# Mutating a minibinder against a Flavobacteriaceae ATPase

The target is an ATPase from Flavobacteriaceae, or possibly one domain of it.

Target sequence: MESTDNSIVIQQIFDKPINIVWEAISNPKQMQQWFFEQIEDFKPEIGFKTSFVVTVEDRIYTHLWELTDVIPQKKIVYNWKYLEHQGNANVIFELFEVENKTKLVLTNLGLESFPNNIPEFTHQSCVDGWNYFIKNSLKNYLSQ

Starting binder sequence: DYVLTAEEIAGLTPHQRRFYDFFMEMRRELEEAEAAGDGERARELREQMKRMLRRFSSYLPERR

In silico complex, binder last:
């Protein structure tokens, strides 16, 4: 019987230099454009905490973020949990220079800690969300 | 099927429009899979579109 791996790793190359991609993932006014429009505050500093509410149909997801590592222009690590549900995950954004472009690697760990009876917490739903955010939304935002 | 009218599209924010355009691309891929007789791909796309609409329902105007 094969073990189940609930981690997610998604990679995307952007045709922009690292400083541009860094601003897009760390400036709240930019993050509102491609990530969550409900974000009100964000500072890329270790220990920074913020929260915001996303409603999916009649379900409420109060995001509770704490940044546990930040390396300017290289890395942001989130502790990522919800007020309404048990569990927490880690979300890791990493930037690498590839010639004159930027490779972003998104890693999401600890998804198994969330309730397994909620559709939005399934592995496939989380993969769908990250693929949209990184490979479509952020890509299109940066291509403007 | 969640096709918006021209007036509804004009009222979307840039954030909402990015999701709508992505969803319309999936819809076009579904139409292509159906035209090619690729039933497995068509089924996968319908299920993906359903999941995406549910996950991102707040990105679109309410349906009546």
């Amino acid at each position: 019987m094969e073990s189940t791996d609930n981690s997610i790793v998604i990679q995307q190359i952007f045709d922009k230099p690292i400083n541009i991609v860094w601003e897009a993932i760390s400036n709240p006014k930019q993050m509102q454009q491609w990530f969550f429009e409900q974000i009100e505050d964000f500072k890329p500093e270790i220990g920074f905490k913020t929260s915001f509410v996303v409603t999916v149909e009649d379900r409420i997801y109060t995001h509770l973020w704490e940044l546990t590592d930040v390396i300017p222009q290289k890395k942001i690590v989130y502790n990522w949990k919800y007020l309404e549900h048990q569990g927490n995950a880690n979300v890791i954004f990493e930037l690498f220079e590839v010639e004159n472009k930027t490779k972003l690697v998104l890693t999401n760990l600890g998804l198994e800690s969330f309730p397994n009876n909620i559709p939005e917490f399934t592995h496939q739903s989380c993969v769908d969300g990250w693929n949209y955010f990184i490979k479509n939304s952020l890509k299109n935002y940066l291509s403007q | 099927d969640y096709v918006l009218t021209a007036e509804e599209i004009a009222g979307l924010t840039p954030h909402q429009r990015r999701f709508y355009d992505f969803f319309m691309e999936m819809r076009r891929e579904l139409e292509e899979a159906e035209a090619a007789g690729d039933g497995e791909r068509a089924r996968e796309l319908r299920e993906q579109m359903k999941r995406m609409l549910r996950r991102f329902s707040s990105y679109l105007p309410e349906r009546r």

All structures and binding changes here are computed predictions, not experimental observations.

## Contacts along helices 2 and 3

Problem 1. What is your verdict on Arg18Val, in the binder's helix 2: a help, a hindrance, or neither for binding?

Solution. Neither, really, according to the prediction. Arg18 hydrogen bonds to the backbone of target Gln33, whereas the short, nonpolar valine rests against target Asn140. Elsewhere, binder His15 loses its packing with target Trp34, and binder Arg54 gains packing with target Arg59 and Glu120. The gains may offset the losses. The starting binder remains the parent, the best design so far, on which each mutation is made.

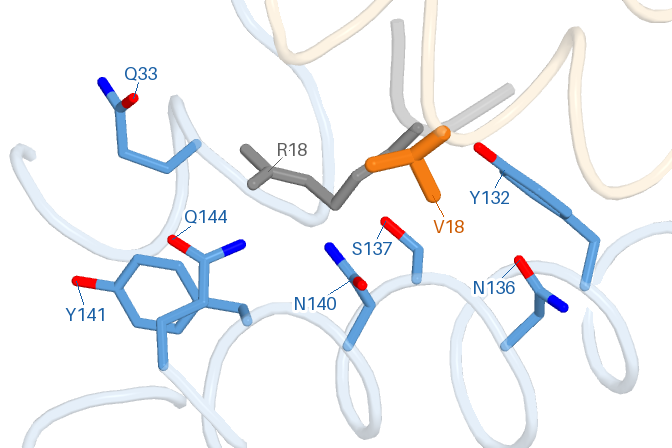
Arg18Val, with the old side chain in gray, the new one in orange, and target residues including Gln33 and Asn140 in blue. Throughout, dashed lines are the polar contacts of just the one model drawn; a bond that most other predictions lack is treated as absent in the text.

Problem 2. Should I expect Tyr59His, in the binder's helix 3, to boost binding?

Solution. No, expect essentially no change. Tyrosine hydrogen bonds to the backbone of target Phe35, while the shorter histidine only grazes target Phe35 and Phe133. That bond therefore seems to contribute little on its own. The parent keeps Tyr59.

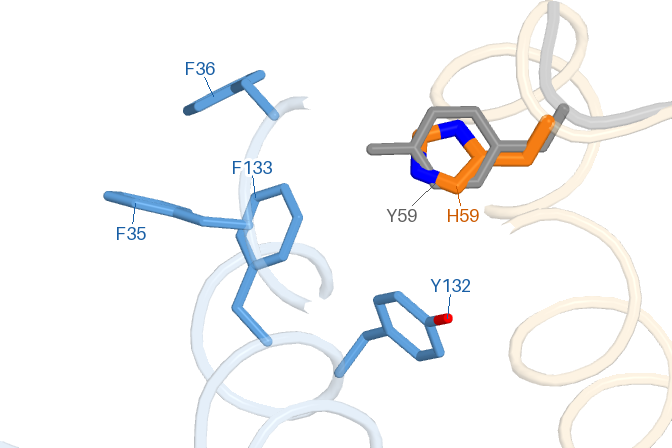
Tyr59His beside target Phe35, Phe36, Tyr132 and Phe133.

Problem 3. Does Arg51Phe, in helix 3, sacrifice binding strength?

Solution. Yes, a great deal of predicted strength is sacrificed. Arg51 lies against target Gln124 and forms a salt bridge with target Asp128. Phenylalanine has no charge to pair with that carboxylate, a plausible cause of the loss. The mutant cannot be placed reliably on the target, so its contacts are unknown. Arg51 stays.

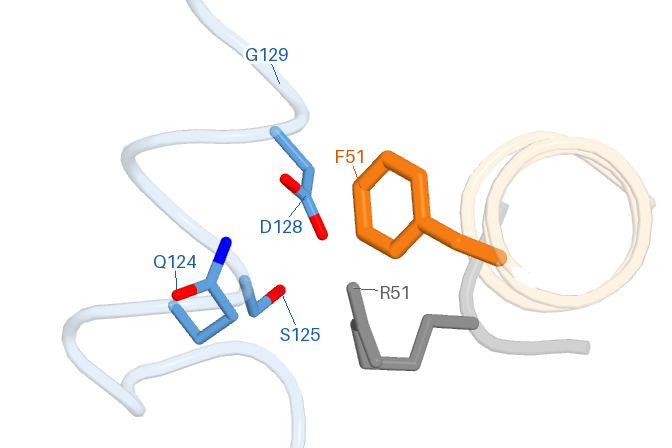
Arg51Phe with target Gln124, Ser125 and Asp128.

Problem 4. Is Arg55Gln, one turn further along helix 3, deleterious to binding?

Solution. No, it is predicted to be neutral. Arg55 hydrogen bonds to target Ser125 and the backbone of target Glu120, and sits against target Gly129. Glutamine replaces all this with a hydrogen bond to the Ser125 backbone. Arginine's charge and reach appear dispensable here, but without a gain the parent stands.

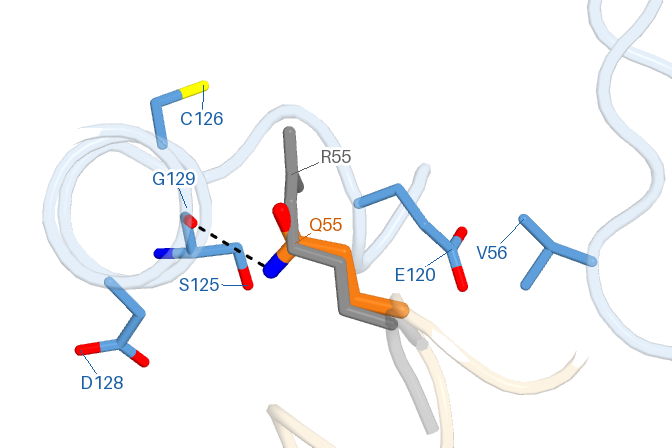
Arg55Gln among target Glu120, Ser125 and Gly129.

Problem 5. What is the effect on binding of Arg54His, also in helix 3?

Solution. Neutral, as modelled. Arg54 contacts target Glu57 and Pro119 and makes a salt bridge with target Glu120, but lies near the like charge of target Arg59. Histidine nestles against the target's Val56, Glu57 and Glu120, and hydrogen bonds to its Arg59 and Glu120. The new bonds and reduced repulsion may compensate for the salt bridge. The parent retains Arg54.

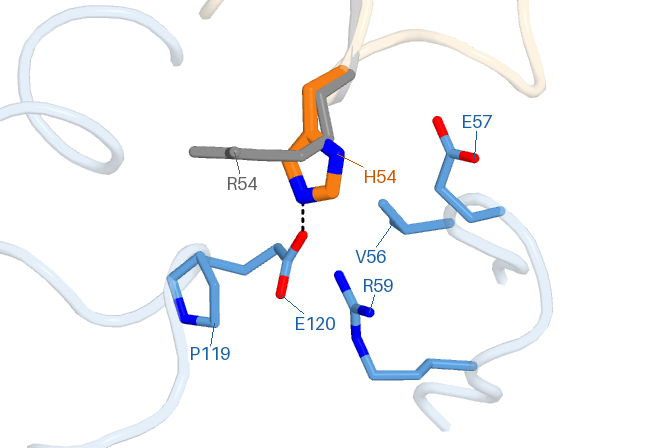
Arg54His with target Val56, Glu57, Arg59 and Glu120.

## Helix 1

Problem 6. Could you tell me whether Ala6Glu, in helix 1, makes this a weaker binder?

Solution. Not weaker, just about equivalent in the prediction. Neither alanine nor glutamate keeps a steady contact with the target, so the added negative charge presumably has no partner there. The mutation is not carried forward.

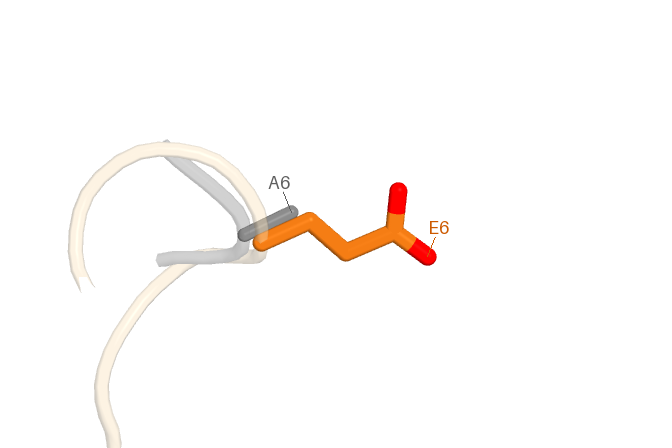
Ala6Glu, with no target residue near enough to be drawn.

## Facing the target from Gln124 to Asn136

Problem 7. Is Phe22Asn, in the binder's helix 2, a help, a hindrance, or neither?

Solution. A hindrance to predicted binding. Both side chains touch target Tyr132 and Asn136, but a small polar amide probably covers the tyrosine less well than a broad aromatic ring does. Binder Met52 also loses contact with target Asp128. Phe22 stays.

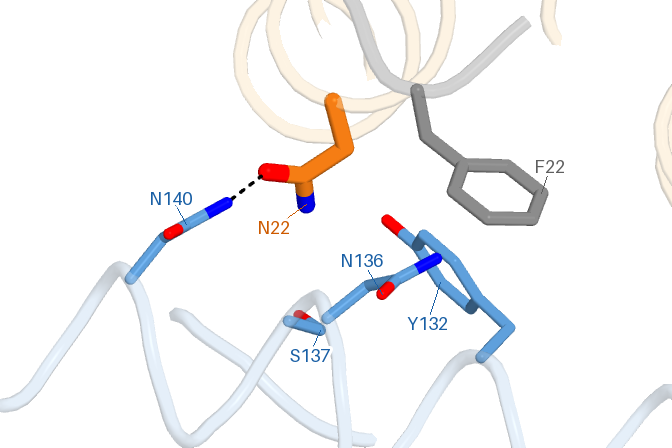
Phe22Asn near target Tyr132, Asn136, Ser137 and Asn140.

Problem 8. Should I expect Arg55Met, in helix 3, to boost binding?

Solution. Yes, a boost is predicted. Arginine's hydrogen bonds to target Glu120 and Ser125, and its contact with target Gly129, give way to methionine packing against target Ser125 and Asp128. Since glutamine is merely neutral here, the benefit may come from a flexible nonpolar chain fitting against the target helix, beyond simply removing a charge.

Other shifts may contribute. Binder His15 gains a hydrogen bond to the backbone of target Gln33, binder Arg51 meets target Ser125, and the backbone of binder Arg54 bonds to target Arg59. Binder Ser57 loses its bond to the backbone of target Glu57. This design becomes the parent.

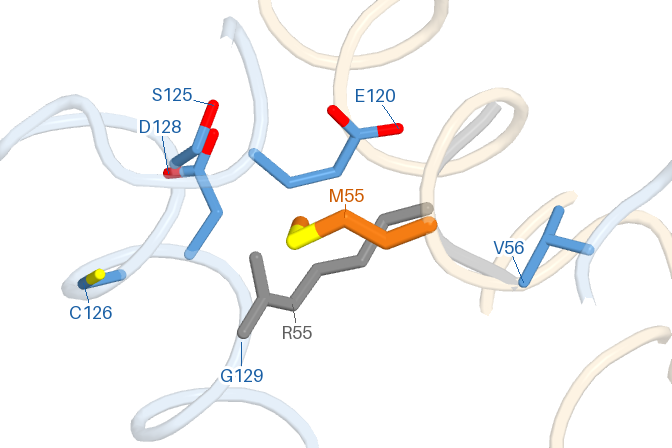
Arg55Met among target Glu120, Ser125, Asp128 and Gly129.

Problem 9. With Met55 in the parent, does Phe22Asn sacrifice binding strength?

Solution. Yes, computed strength falls. Asparagine retains the contacts with target Tyr132 and Asn136 and even adds a hydrogen bond to Asn136, while binder His15 loses its bond to the backbone of target Gln33. The new polar contact apparently cannot repay the loss of the ring. The parent is unchanged.

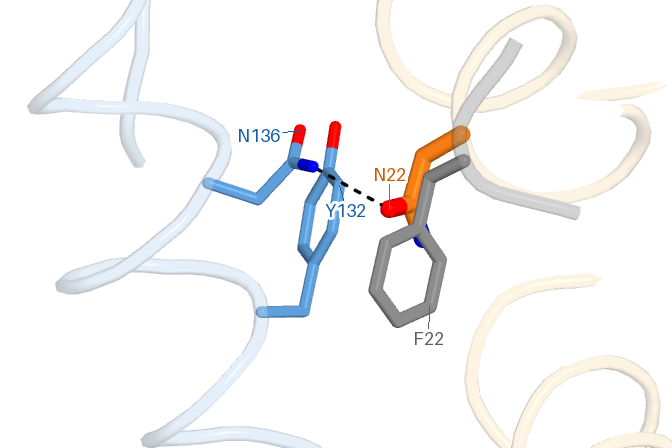
Phe22Asn beside target Tyr132 and Asn136.

Problem 10. Is Met52Trp, in helix 3, deleterious to binding?

Solution. Yes, it is predicted to be severely deleterious. Met52 fits against target Asp128 and Tyr132. A bulky, rigid indole may not fit where the flexible methionine does, although the mutant yields no trustworthy bound structure in which to check this. Met52 stays.

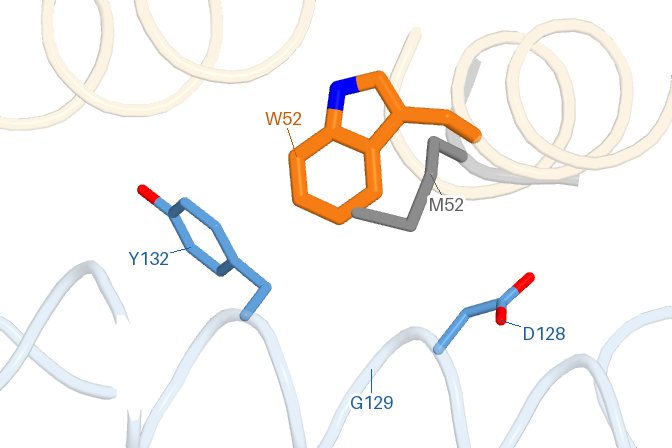
Met52Trp with target Asp128, Gly129 and Tyr132.

Problem 11. What is the effect of Arg51Gln, in helix 3, on binding?

Solution. Negative, and strongly so in the prediction. In this parent, Arg51 lies along target Gln124 and Ser125 and pairs with target Asp128. The glutamine design's position on the target is too uncertain to assign contacts. With an aromatic and a neutral polar replacement both faring so poorly, the likely requirement is a long, positively charged side chain that reaches Asp128. Arg51 is retained.

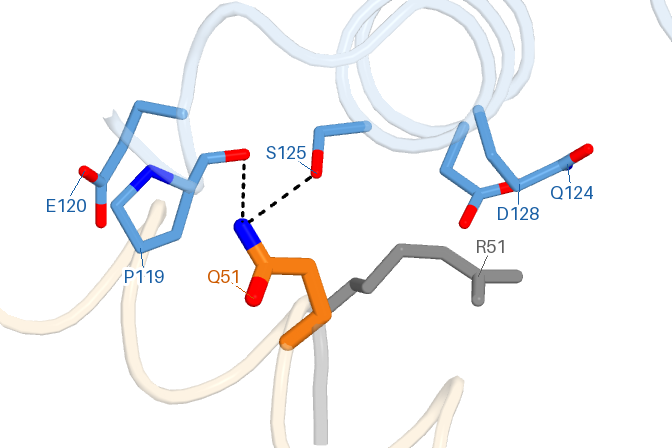
Arg51Gln with target Glu120, Gln124, Ser125 and Asp128.

## Facing the target from Gln33 to Glu37

Problem 12. I wonder whether His15Val, in the binder's helix 2, makes this a weaker binder.

Solution. Not weaker; it is predicted to be stronger, in fact. In the parent, His15 touches target Gln33 and Trp34 and hydrogen bonds to the Gln33 backbone. Valine gives up that bond but packs against both residues and target Glu37. In addition, binder Thr13 gains a hydrogen bond to Glu37, and binder Arg18 settles against target Tyr141. A compact nonpolar side chain may let this end of the helix seat better. The design, carrying Val15 and Met55, becomes the parent.

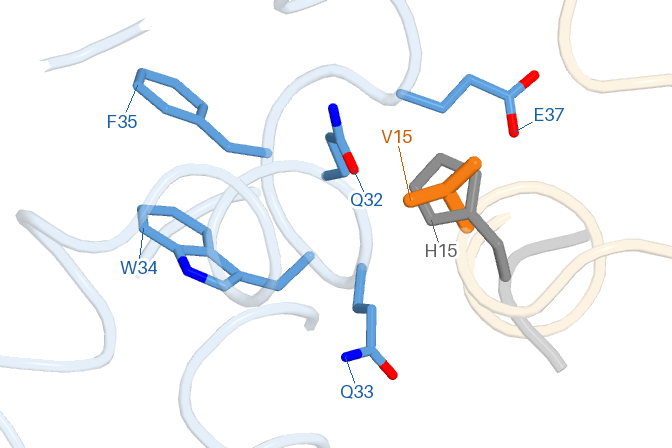
His15Val beside target Gln33, Trp34 and Glu37.

Problem 13. What is your verdict on Tyr59Arg, in the binder's helix 3: help, hindrance, or neither?

Solution. A help, as computed. Arginine hydrogen bonds to the backbone of target Phe35, just as tyrosine does, so that contact alone does not explain the gain. Elsewhere, binder Pro14 now touches target Gln33, and binder Ser57 hydrogen bonds to target Glu57. Perhaps arginine, longer than histidine and more flexible than tyrosine, reaches the backbone while letting the binder adjust. Arg59 joins Val15 and Met55 in the parent.

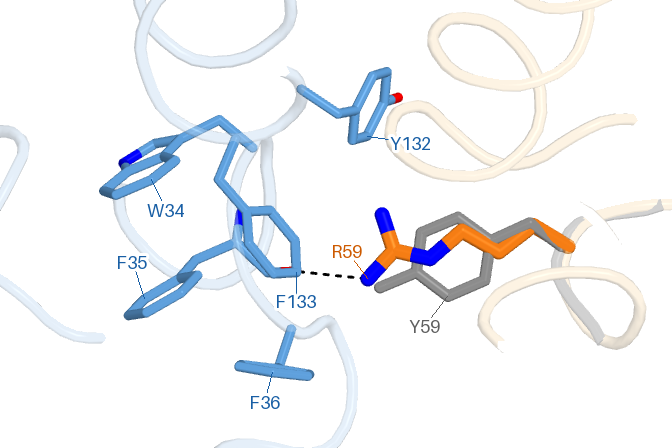
Tyr59Arg near target Trp34, Phe35, Phe36 and Phe133.

## Around target Tyr132, Asp128 and Val56

Problem 14. Should I expect Phe22Asn to boost binding in a parent with Val15, Met55 and Arg59?

Solution. No, expect a steep decline. Asparagine again keeps phenylalanine's contacts with target Tyr132 and Asn136 and adds a hydrogen bond to Asn136. However, binder Pro14 loses its contact with target Gln33, and binder Ser57 its bond to target Glu57. In all three parents this mutation disturbs contacts elsewhere, suggesting that the ring helps position the binder as a whole. Phe22 stays.

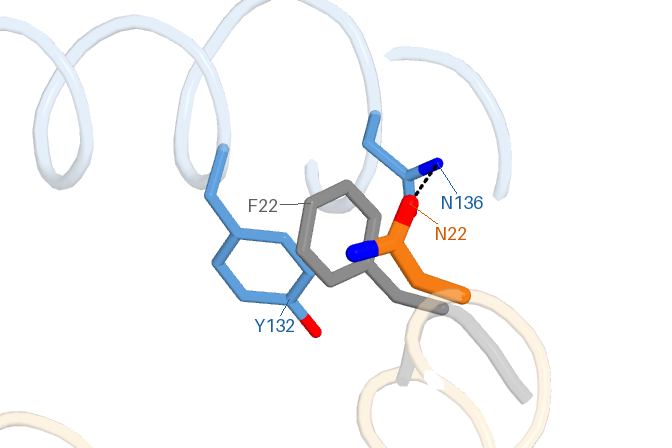
Phe22Asn with target Tyr132 and Asn136.

Problem 15. Does Gln48Met, in helix 3, sacrifice binding strength?

Solution. No, predicted strength is roughly preserved. Glutamine and methionine each only brush target Asp128, probably too lightly for the change in polarity to matter. The parent keeps Gln48.

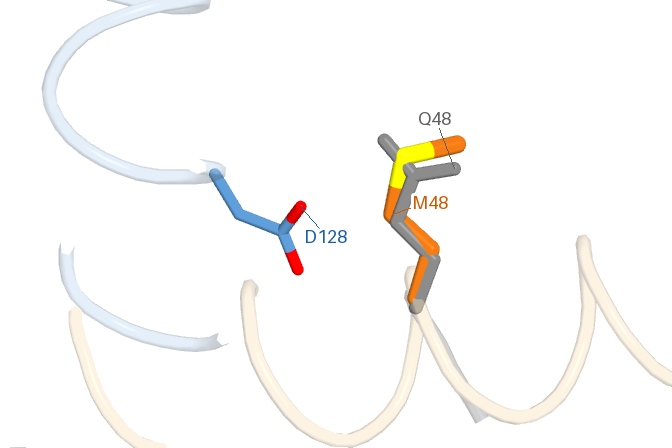
Gln48Met near target Asp128.

Problem 16. Is Ser58Ala, in helix 3, deleterious to binding?

Solution. No, it is modelled as neutral. Serine makes only glancing contact with target Thr55 and Val56, and so does alanine. The hydroxyl seems to add little, and the parent is unchanged.

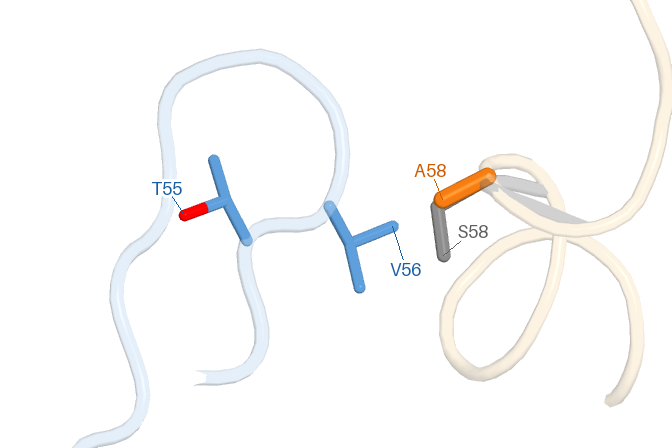
Ser58Ala near target Thr55 and Val56.

## The whole interface

The best design carries His15Val, Arg55Met and Tyr59Arg. It is predicted to bind far better than the starting binder, and its interface is modelled with confidence.

Final binder sequence: DYVLTAEEIAGLTPVQRRFYDFFMEMRRELEEAEAAGDGERARELREQMKRMLRMFSSRLPERR

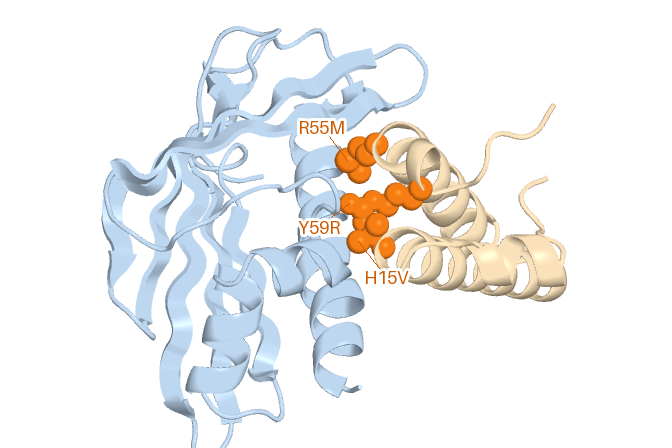
The final complex, with the target in pale blue, the binder in pale orange, and the side chains that differ from the start as orange spheres.

What does this target want from a binder? The predictions favor a positive charge at binder position 51, where arginine pairs with target Asp128, together with nonpolar packing around target Tyr132. That packing comes from the aromatic ring of binder Phe22 and the flexible chain of binder Met52, joined by binder Phe19 and Phe56, whose importance is untested.

They also favor a flexible nonpolar side chain at binder position 55, which lies against target Ser125 and Gly129 in the final design, and a compact nonpolar one at position 15, against target Gln33, Trp34 and Glu37. At binder position 59, arginine, a long hydrogen bond donor reaching the backbone of target Phe35, does best among the residues tried.

The substitutions tried at binder positions 6, 18, 48, 54 and 58 make little predicted difference. The changes to avoid, on these predictions, are removing the charge at 51, putting a bulky ring at 52, and trading the ring at 22 for a small polar side chain, even one that adds a hydrogen bond.